# Fitting a nanobody to shikimate kinase

A phenylalanine on one strand of the target, shikimate kinase from Bacteroidota, meets two binding loops of a nanobody, CDR2 and CDR3. Beside that strand, a loop and a helix complete a site that mixes greasy and charged side chains. All structures and binding effects here are computed estimates, untested by experiment.

Target sequence: MKSIYITGMSGTGKSSVIQHLNEKGFTAIDTDYGDWKEFSLSDGTPEWLLNEEKVKKLLSKPLASPVFIAGCCSNQVNLYPFFDHILLLSTSLETILERVLTRTSNPYGQLAHERDEIIRNFKNIQPLLQEGADFEFNTEVMTVEEIAALLEQLAIK

Starting binder: DVQLVESGGGLVQPGGSLRLSCAASGFTLSTRSVGWFRQAPGKEREFIGAILGKVDITFYAVSEKGRFTISRDNSKNTLYLQMNSLRPEDTAVYYCAADRRPGPRLLSDLYWGQGTLVTVSS

The two are predicted to dock like this:
């Protein structure tokens, strides 16, 4: 049985995929919850980092069942060698900007400076995520249910 | 020049079977993820399944429930969709699609075929 790290920028569907896998009875961890992250104040700059030792400990034994872990943290590349697969969920910049203009459930991104911030983060972070991923799937092409089905097949194979 | 050409569509009775073909030219089929989609009248395009590029992994949408089988013949550079136990709800235009990038990726910028119509009617 295999371990898969699911990464992607905010709004790409990581939490929805993890929720779907949990509902099917798989071990699926959304690192935004529980004790999976540690607060860091490196150089006075606050950020949340994955608890590397906790993740390594979870993955240190042969797995009896698949394990899925989702997150997007600056230190996650240190953990990549411990996973069987790294899967990137992506959404095009054009779609992110369009969704922000047409949806009102979350007001972030309605202001010009917020849109500029989204563009900067996409440009700076997305290429790094793409470089580290074994698989990359666009959530505009495949639904959450379809991506979860792929993850199940990858974890058993 | 990349081309995907679907064939094998047509009229079939409920409970029947049909095999669709997708002939690829301008690239080696095994290097890119390739798959099948369909669009029924008045509905959004639906993913059926795909074979991932550079790896030998085939996966299916959960909704297919084992009636459809995707296969690939690398010597003919052709992707197939075997459809069994066809129902009127399977009436749709069926599309072959390939990712523009090599590797096990399925992104939004796809090469598309023109589609082949499958009609399941009594």
């Amino acid at each position: 049985m295999k371990s898969i790290y699911i990464t992607g920028m905010s709004g790409t569907g990581k939490s929805s995929v993890i929720q779907h896998l949990n509902e099917k009875g798989f071990t699926a961890i959304d690192t935004d919850y529980g004790d999976w992250k540690e607060f860091s104040l490196s150089d006075g700059t606050p950020e949340w980092l994955l608890n590397e030792e906790k993740v390594k400990k979870l993955l240190s034994k042969p797995l009896a069942s698949p394990v899925f872990i989702a997150g997007c943290c600056s230190n996650q590349v240190n953990l990549y060698p411990f996973f069987d697969h790294i899967l990137l969920l992506s959404t095009s910049l054009e779609t992110i900007l369009e969704r922000v203009l047409t949806r009102t459930s979350n007001p972030y991104g309605q202001l010009a400076h917020e849109r500029d911030e989204i563009i900067r983060n996409f440009k700076n972070i997305q290429p790094l995520l793409q470089e580290g991923a074994d698989f990359e799937f666009n959530t505009e092409v495949m639904t959450v249910e379809e991506i979860a089905a792929l993850l199940e097949q990858l974890a058993i194979k | 020049d990349v081309q995907l050409v679907e064939s094998g569509g047509g009229l079939v009775q409920p409970g029947g079977s049909l095999r669709l073909s997708c002939a690829a030219s301008g690239f080696t089929l095994s290097t890119r993820s390739v798959g099948w989609f369909r669009q029924a009248p008045g509905k959004e395009r639906e993913f059926i399944g795909a074979i991932l590029g550079k790896v030998d992994i085939t996966f299916y949408a959960v909704s297919e429930k084992g009636r459809f089988t995707i296969s690939r013949d690398n010597s003919k550079n052709t992707l197939y969709l075997q459809m069994n136990s066809l129902r009127p709800e399977d009436t749709a235009v069926y599309y072959c699609a390939a990712d523009r990038r090599p590797g096990p990726r399925l992104l939004s910028d796809l090469y598309w075929g023109q589609g082949t119509l499958v009609t399941v009617s009594s």

Numbering runs sequentially along each chain, without an antibody scheme. Every edit is made to the incumbent, the best binder so far, and is carried forward only if its variant takes over.

## CDR2 and the target helix

Problem: Binder I57 touches target L154 and K157, and binder F59 touches target M142 and L150. After I57W/F59V, does the nanobody bind more or less avidly?

Solution: More avidly, by prediction, and this variant becomes the incumbent. W57 keeps the old contacts and reaches target H85 and F135, while V59 rests on target L150 and Q153. Binder F47 gains target M142 and L150, plus a backbone hydrogen bond to E146. The broad tryptophan ring probably covers more surface, but the edits share the credit.

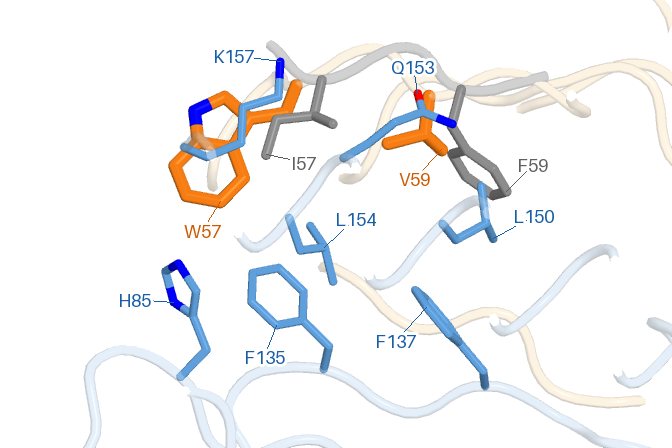
I57W/F59V, with old side chains gray, new ones orange, and target residues including H85, F135, L150 and L154 blue. Throughout, dashed lines are the polar contacts of just the one model drawn; the discussion ignores those that don't recur across predictions.

## Across the helix and the strand

Problem: Binder V59 lies against target L150 and Q153, while binder S108 grazes target N138. Classify V59W/S108Q as affinity-enhancing, affinity-reducing or neutral.

Solution: Strongly affinity-reducing, as modelled. No reliable bound arrangement emerges. Both side chains grow, so crowding is possible.

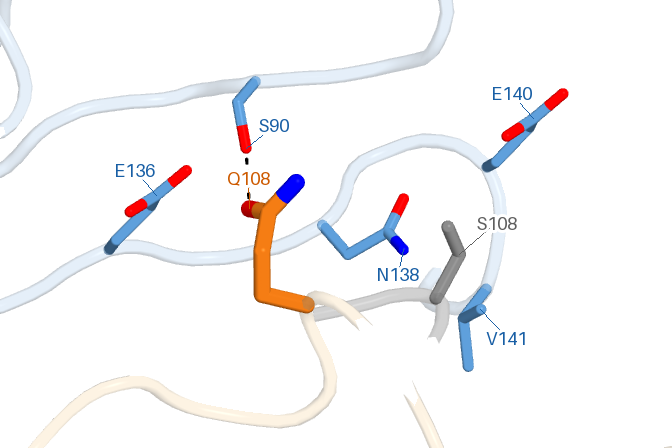
S108Q beside target E136, N138 and V141.

Problem: Binder W57 covers target H85, F135, L154 and K157. Binder L106 touches target F137 and M142 and pairs backbones with E136 and N138. True or false: W57I/L106F would boost affinity.

Solution: False; predicted affinity falls sharply, and the binder's placement is uncertain. Isoleucine may cover too little, or phenylalanine may disturb the backbone pairing.

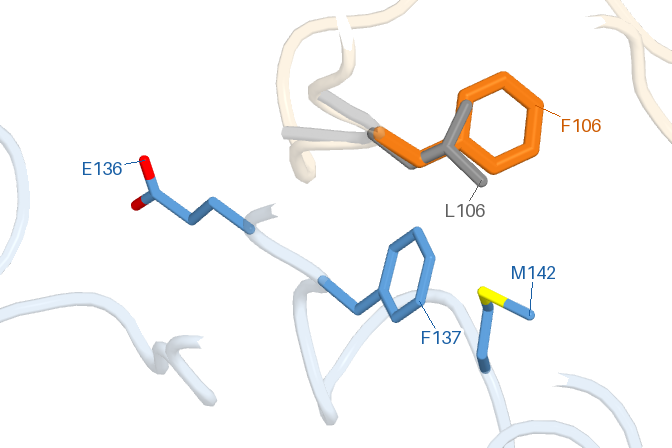
L106F beside target E136, F137 and M142.

Problem: Consider L106I/S108R, which replaces the leucine paired with the target strand and the serine near target N138. Does it raise, lower or preserve binding?

Solution: It lowers predicted binding greatly, leaving no dependable complex. Isoleucine's branch near the backbone might fit poorly, or arginine might be too long.

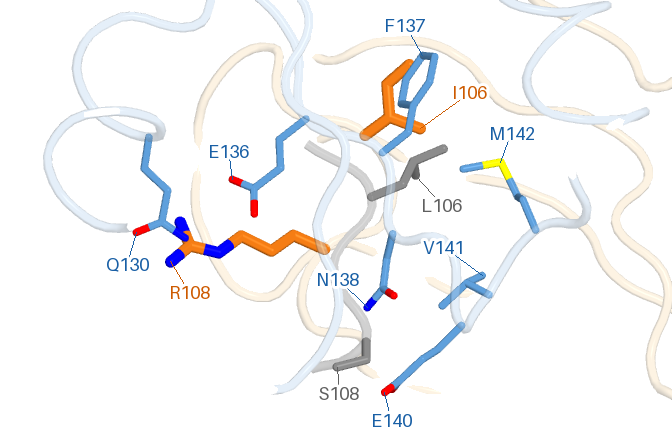
L106I/S108R laid onto the incumbent's pose, near target E136, F137 and N138.

Problem: Binder L52 rests on target F135, and binder S108 skims target N138. After L52Y/S108F, is binding more or less avid?

Solution: Far less avid, the prediction suggests. No trustworthy structure shows why, though either new ring could lack room.

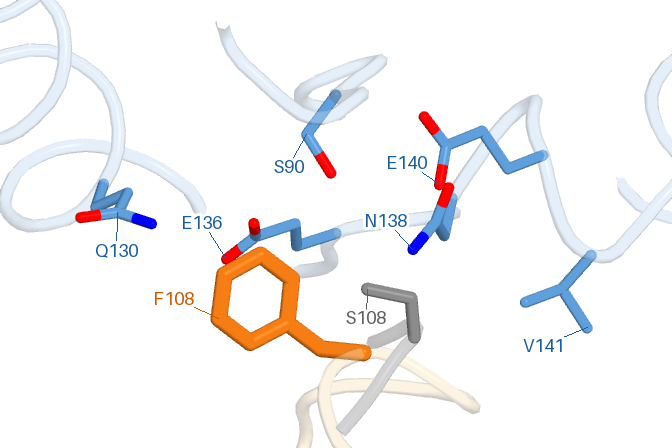
S108F laid onto the incumbent's pose, near target S90, E136 and N138.

Problem: Binder L52 meets target F135, while binder R105 forms a salt bridge with target E136 and a hydrogen bond to the Q130 backbone. Is L52V/R105H affinity-enhancing, affinity-reducing or neutral?

Solution: Heavily affinity-reducing, by prediction, with the binding geometry unresolved. Histidine is shorter than arginine and mostly uncharged, so it probably gives up the salt bridge. Valine also shortens the reach toward target F135.

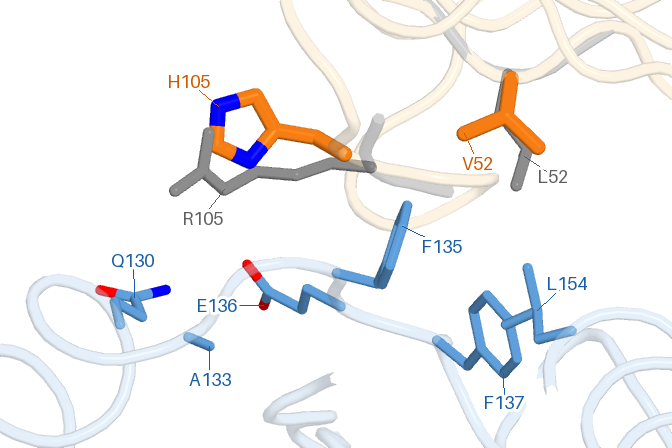
L52V/R105H near target Q130, F135 and E136.

Problem: Binder V55 brushes target F135, and binder L107 leans on target E136. True or false: V55F/L107H would boost affinity.

Solution: False; computed affinity drops steeply. Without a credible complex, added bulk at 55 and added polarity at 107 both remain suspects.

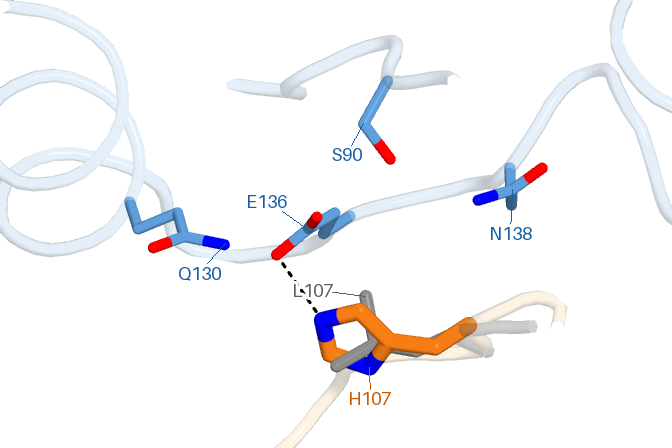
L107H near target S90, E136 and N138.

Problem: Consider V59Y/R105H, where the valine touches target L150 and Q153 and the arginine pairs with target E136. Does it raise, lower or preserve binding?

Solution: It lowers expected binding severely, and the binder finds no convincing position. R105H also featured in an earlier loss, so tyrosine cannot be singled out.

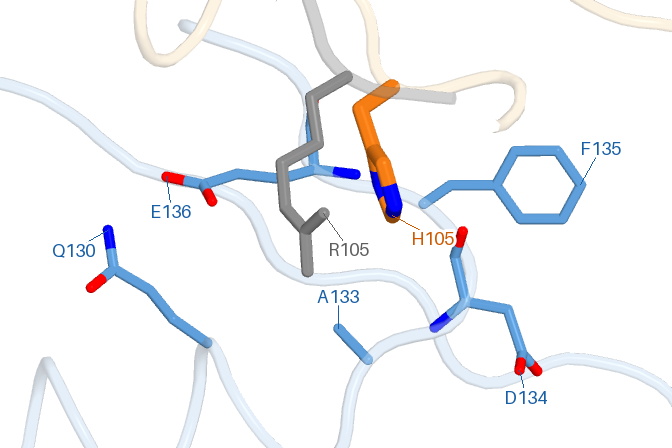
R105H beside target Q130, D134 and E136.

Problem: Binder W57 stretches from target F135 to K157, and binder R105 engages target Q130 and E136. After W57Y/R105L, does the nanobody bind more or less avidly?

Solution: Much less avidly, as computed, with no reliable contacts to inspect. Leucine cannot form a salt bridge, and tyrosine may cover less of the patch.

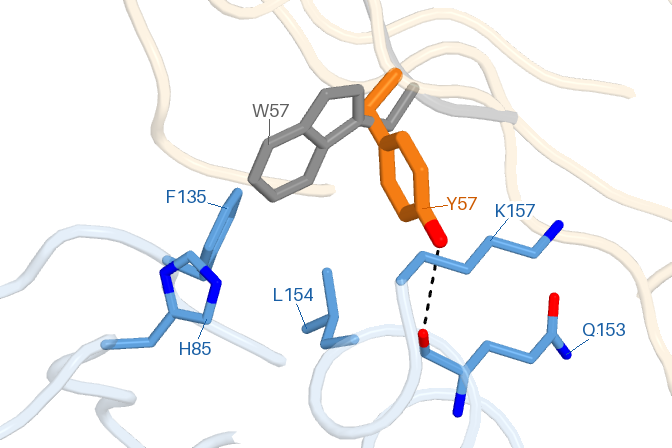
W57Y among target H85, F135, L154 and K157.

Problem: Binder L52 contacts target F135, while binder S108 hardly reaches target N138. Classify L52H/S108A as affinity-enhancing, affinity-reducing or neutral.

Solution: Sharply affinity-reducing, by prediction. H52 still meets target F135, and A108 touches target E136 and makes a backbone hydrogen bond to N138. However, binder W57, V59 and V62 lose target H85, Q153 and A149, respectively. Local gains may be outweighed by looser packing elsewhere.

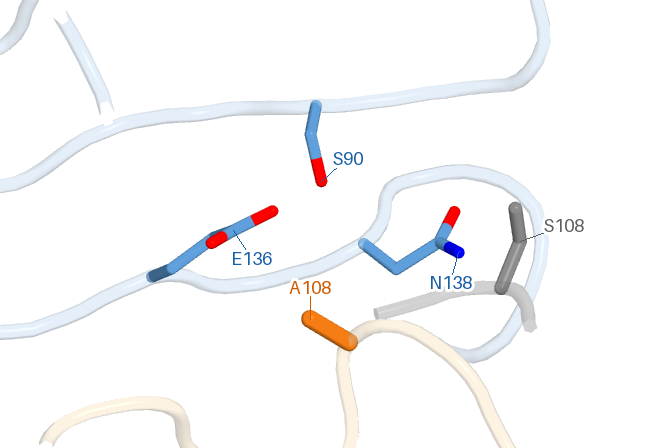
S108A near target S90, E136 and N138, with the old binder laid onto the new pose.

Problem: Binder W57 lies across the patch around target F135, and binder R105 offsets the charge of target E136. True or false: W57Q/R105W would boost affinity.

Solution: False; modelled affinity plunges, and the complex is poorly defined. A tryptophan at 105 apparently cannot make up for losing both the ring at 57 and the positive charge.

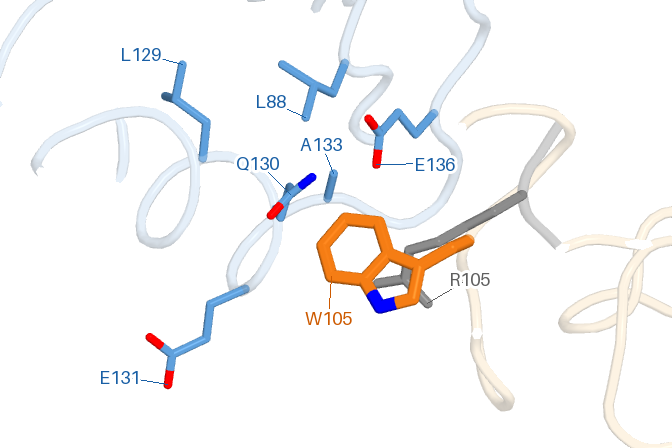
R105W near target L129, Q130 and E136.

## CDR3 and the loop beyond the strand

Problem: Consider R101E/L107F. Binder R101 only skirts target Q130 and E136, while binder L107 sits against that same glutamate. Does the pair raise, lower or preserve binding?

Solution: It raises predicted binding, and both edits join the incumbent. F107 reaches target V141 and M142 and makes a backbone hydrogen bond to N138. E101 has no lasting target contact, and binder R105 loses its bond to target Q130. The greasy loop plausibly suits phenylalanine, although the charge reversal could also contribute.

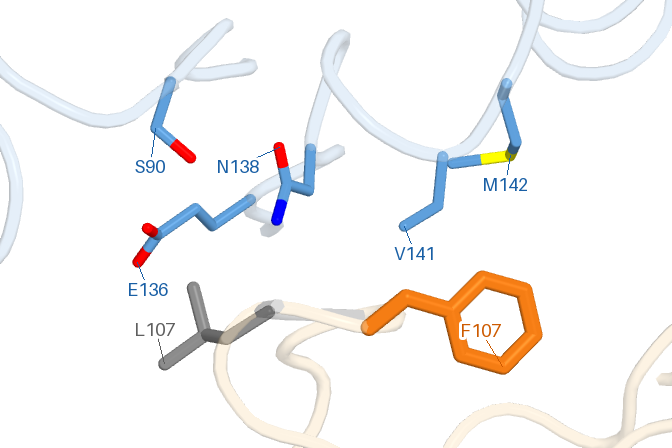
L107F near target E136, N138, V141 and M142.

## The helix end and the strand's flanks

Problem: Binder W57 spans target H85, F135, L154 and K157, and binder V59 meets target L150 and Q153. After W57I/V59F, which restores the starting pair, is binding more or less avid?

Solution: Far less avid, as modelled. I57 retains only target K157, and F59 lies on target M142 and L150. Binder F47 loses those two residues and its hydrogen bond to target E146. This mirrors the first variant and suggests that the pair influences how the framework sits.

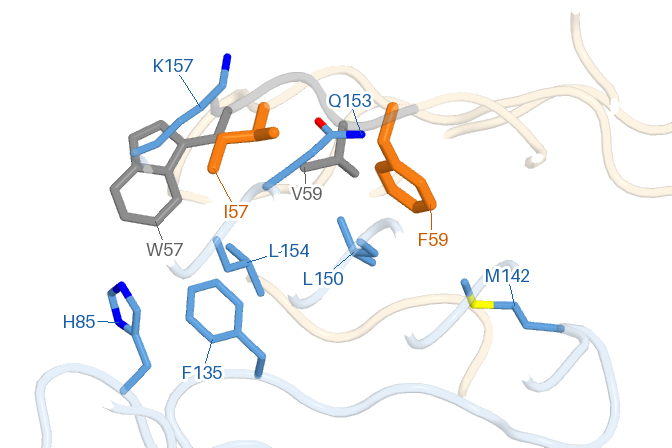
W57I/V59F near target F135, M142, L150 and K157.

Problem: Binder T58 grazes target Q153 and K157, and binder F107 covers target V141 and M142. Is T58A/F107E affinity-enhancing, affinity-reducing or neutral?

Solution: Strongly affinity-reducing, by prediction. A58 stays marginal. E107 hydrogen-bonds to target S90 and N138 but leaves the greasy loop and sits near negatively charged E136. Repulsion and lost packing probably outweigh the new bonds.

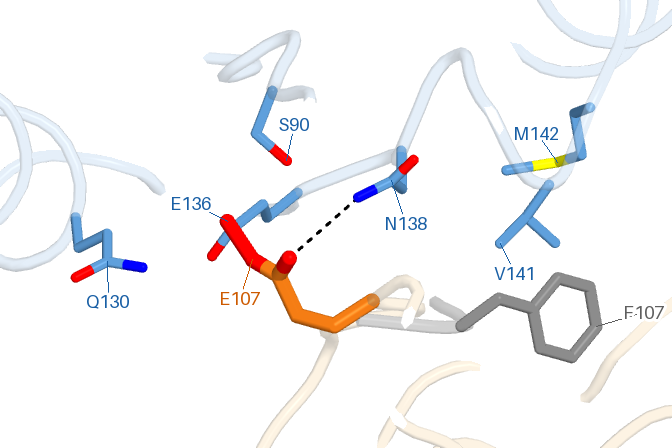
F107E near target S90, E136, N138 and V141.

Problem: Binder V59 touches target L150 and Q153, while binder S108 skims target E136 and N138. True or false: V59F/S108T would boost affinity.

Solution: True; predicted affinity rises greatly, giving a new incumbent. F59 nestles among target F137, L150, Q153, L154 and K157, and T108 rests on target E136. Backbone hydrogen bonds appear from binder T58 to target K157 and from binder P104 to target E136, though binder F107 loses its bond to target N138.

Phenylalanine sits differently beside binder W57 than it does beside I57, so its value may depend on that neighbour. Threonine's share cannot be separated.

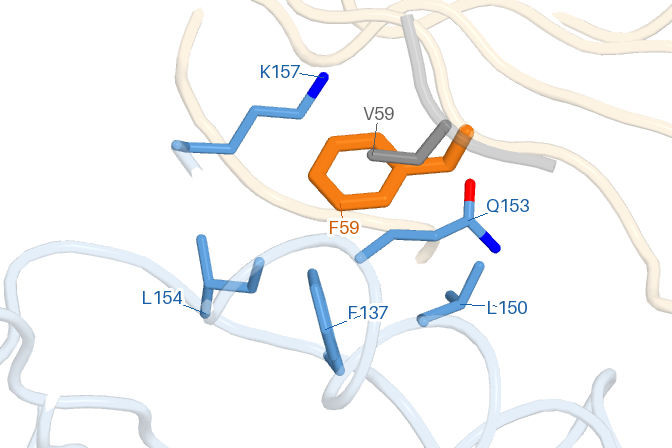
V59F among target F137, L150, Q153, L154 and K157.

Problem: Consider F59E/T108Q, replacing the ring between target F137 and the helix, and the threonine on target E136. Does it raise, lower or preserve binding?

Solution: It lowers computed binding drastically, with no dependable placement. Burying a charge among greasy residues is probably costly, and glutamine may be too long.

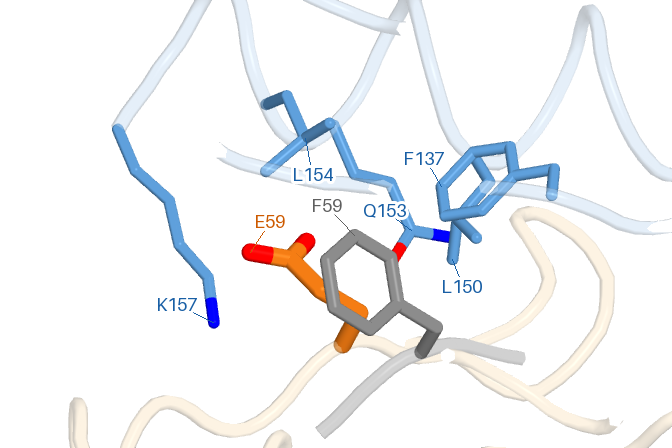
F59E near target F137, L150 and L154.

Problem: Binder P104 touches target F135 and pairs backbones with E136, while binder L110 touches target V141. After P104A/L110V, does the nanobody bind more or less avidly?

Solution: Apparently neither; predicted binding is about level, and the incumbent stays. A104 keeps proline's contacts, which suggests the ring is dispensable. V110 loses steady contact, perhaps offset by binder F37 reaching target M142.

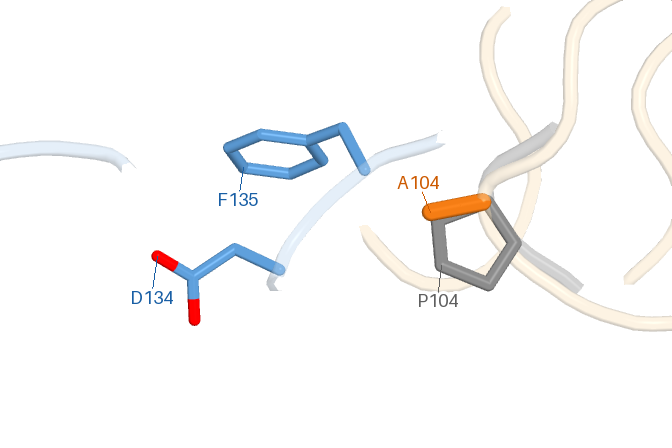
P104A beside target D134 and F135.

## The whole interface

The best design carries I57W/R101E/L107F/S108T, with position 59 back at phenylalanine. Its interface is modelled with confidence, and it is predicted to bind far better than the start.

Final binder: DVQLVESGGGLVQPGGSLRLSCAASGFTLSTRSVGWFRQAPGKEREFIGAILGKVDWTFYAVSEKGRFTISRDNSKNTLYLQMNSLRPEDTAVYYCAADREPGPRLFTDLYWGQGTLVTVSS

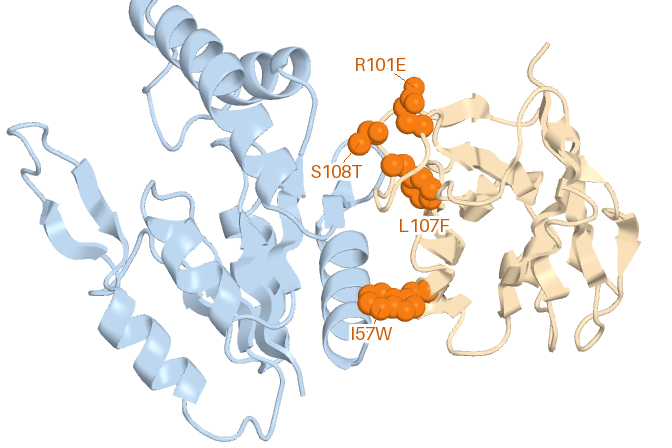
The final complex, with the target pale blue, the binder pale orange and side chains that differ from the start as orange spheres.

Against the target's F135, F137 and neighbouring helix, the predictions favor tryptophan at binder position 57 together with phenylalanine at 59, supported by binder F47 and L52. Along the strand, they favor backbone pairing through binder 104 and L106, with binder R105 and a compact threonine at 108 against target E136. Binder 107 is best served by a hydrophobic ring facing target V141.

The predictions disfavor glutamate at binder 59 or 107, smaller residues at 57, long or bulky ones at 108, and the replacements tried at 52, 105 and 106. Because every variant pairs two edits, these preferences are inferences. Overall, the predictions favor a binder that keeps its backbone paired with the target strand and covers the greasy surface alongside it with closely fitting aromatic rings.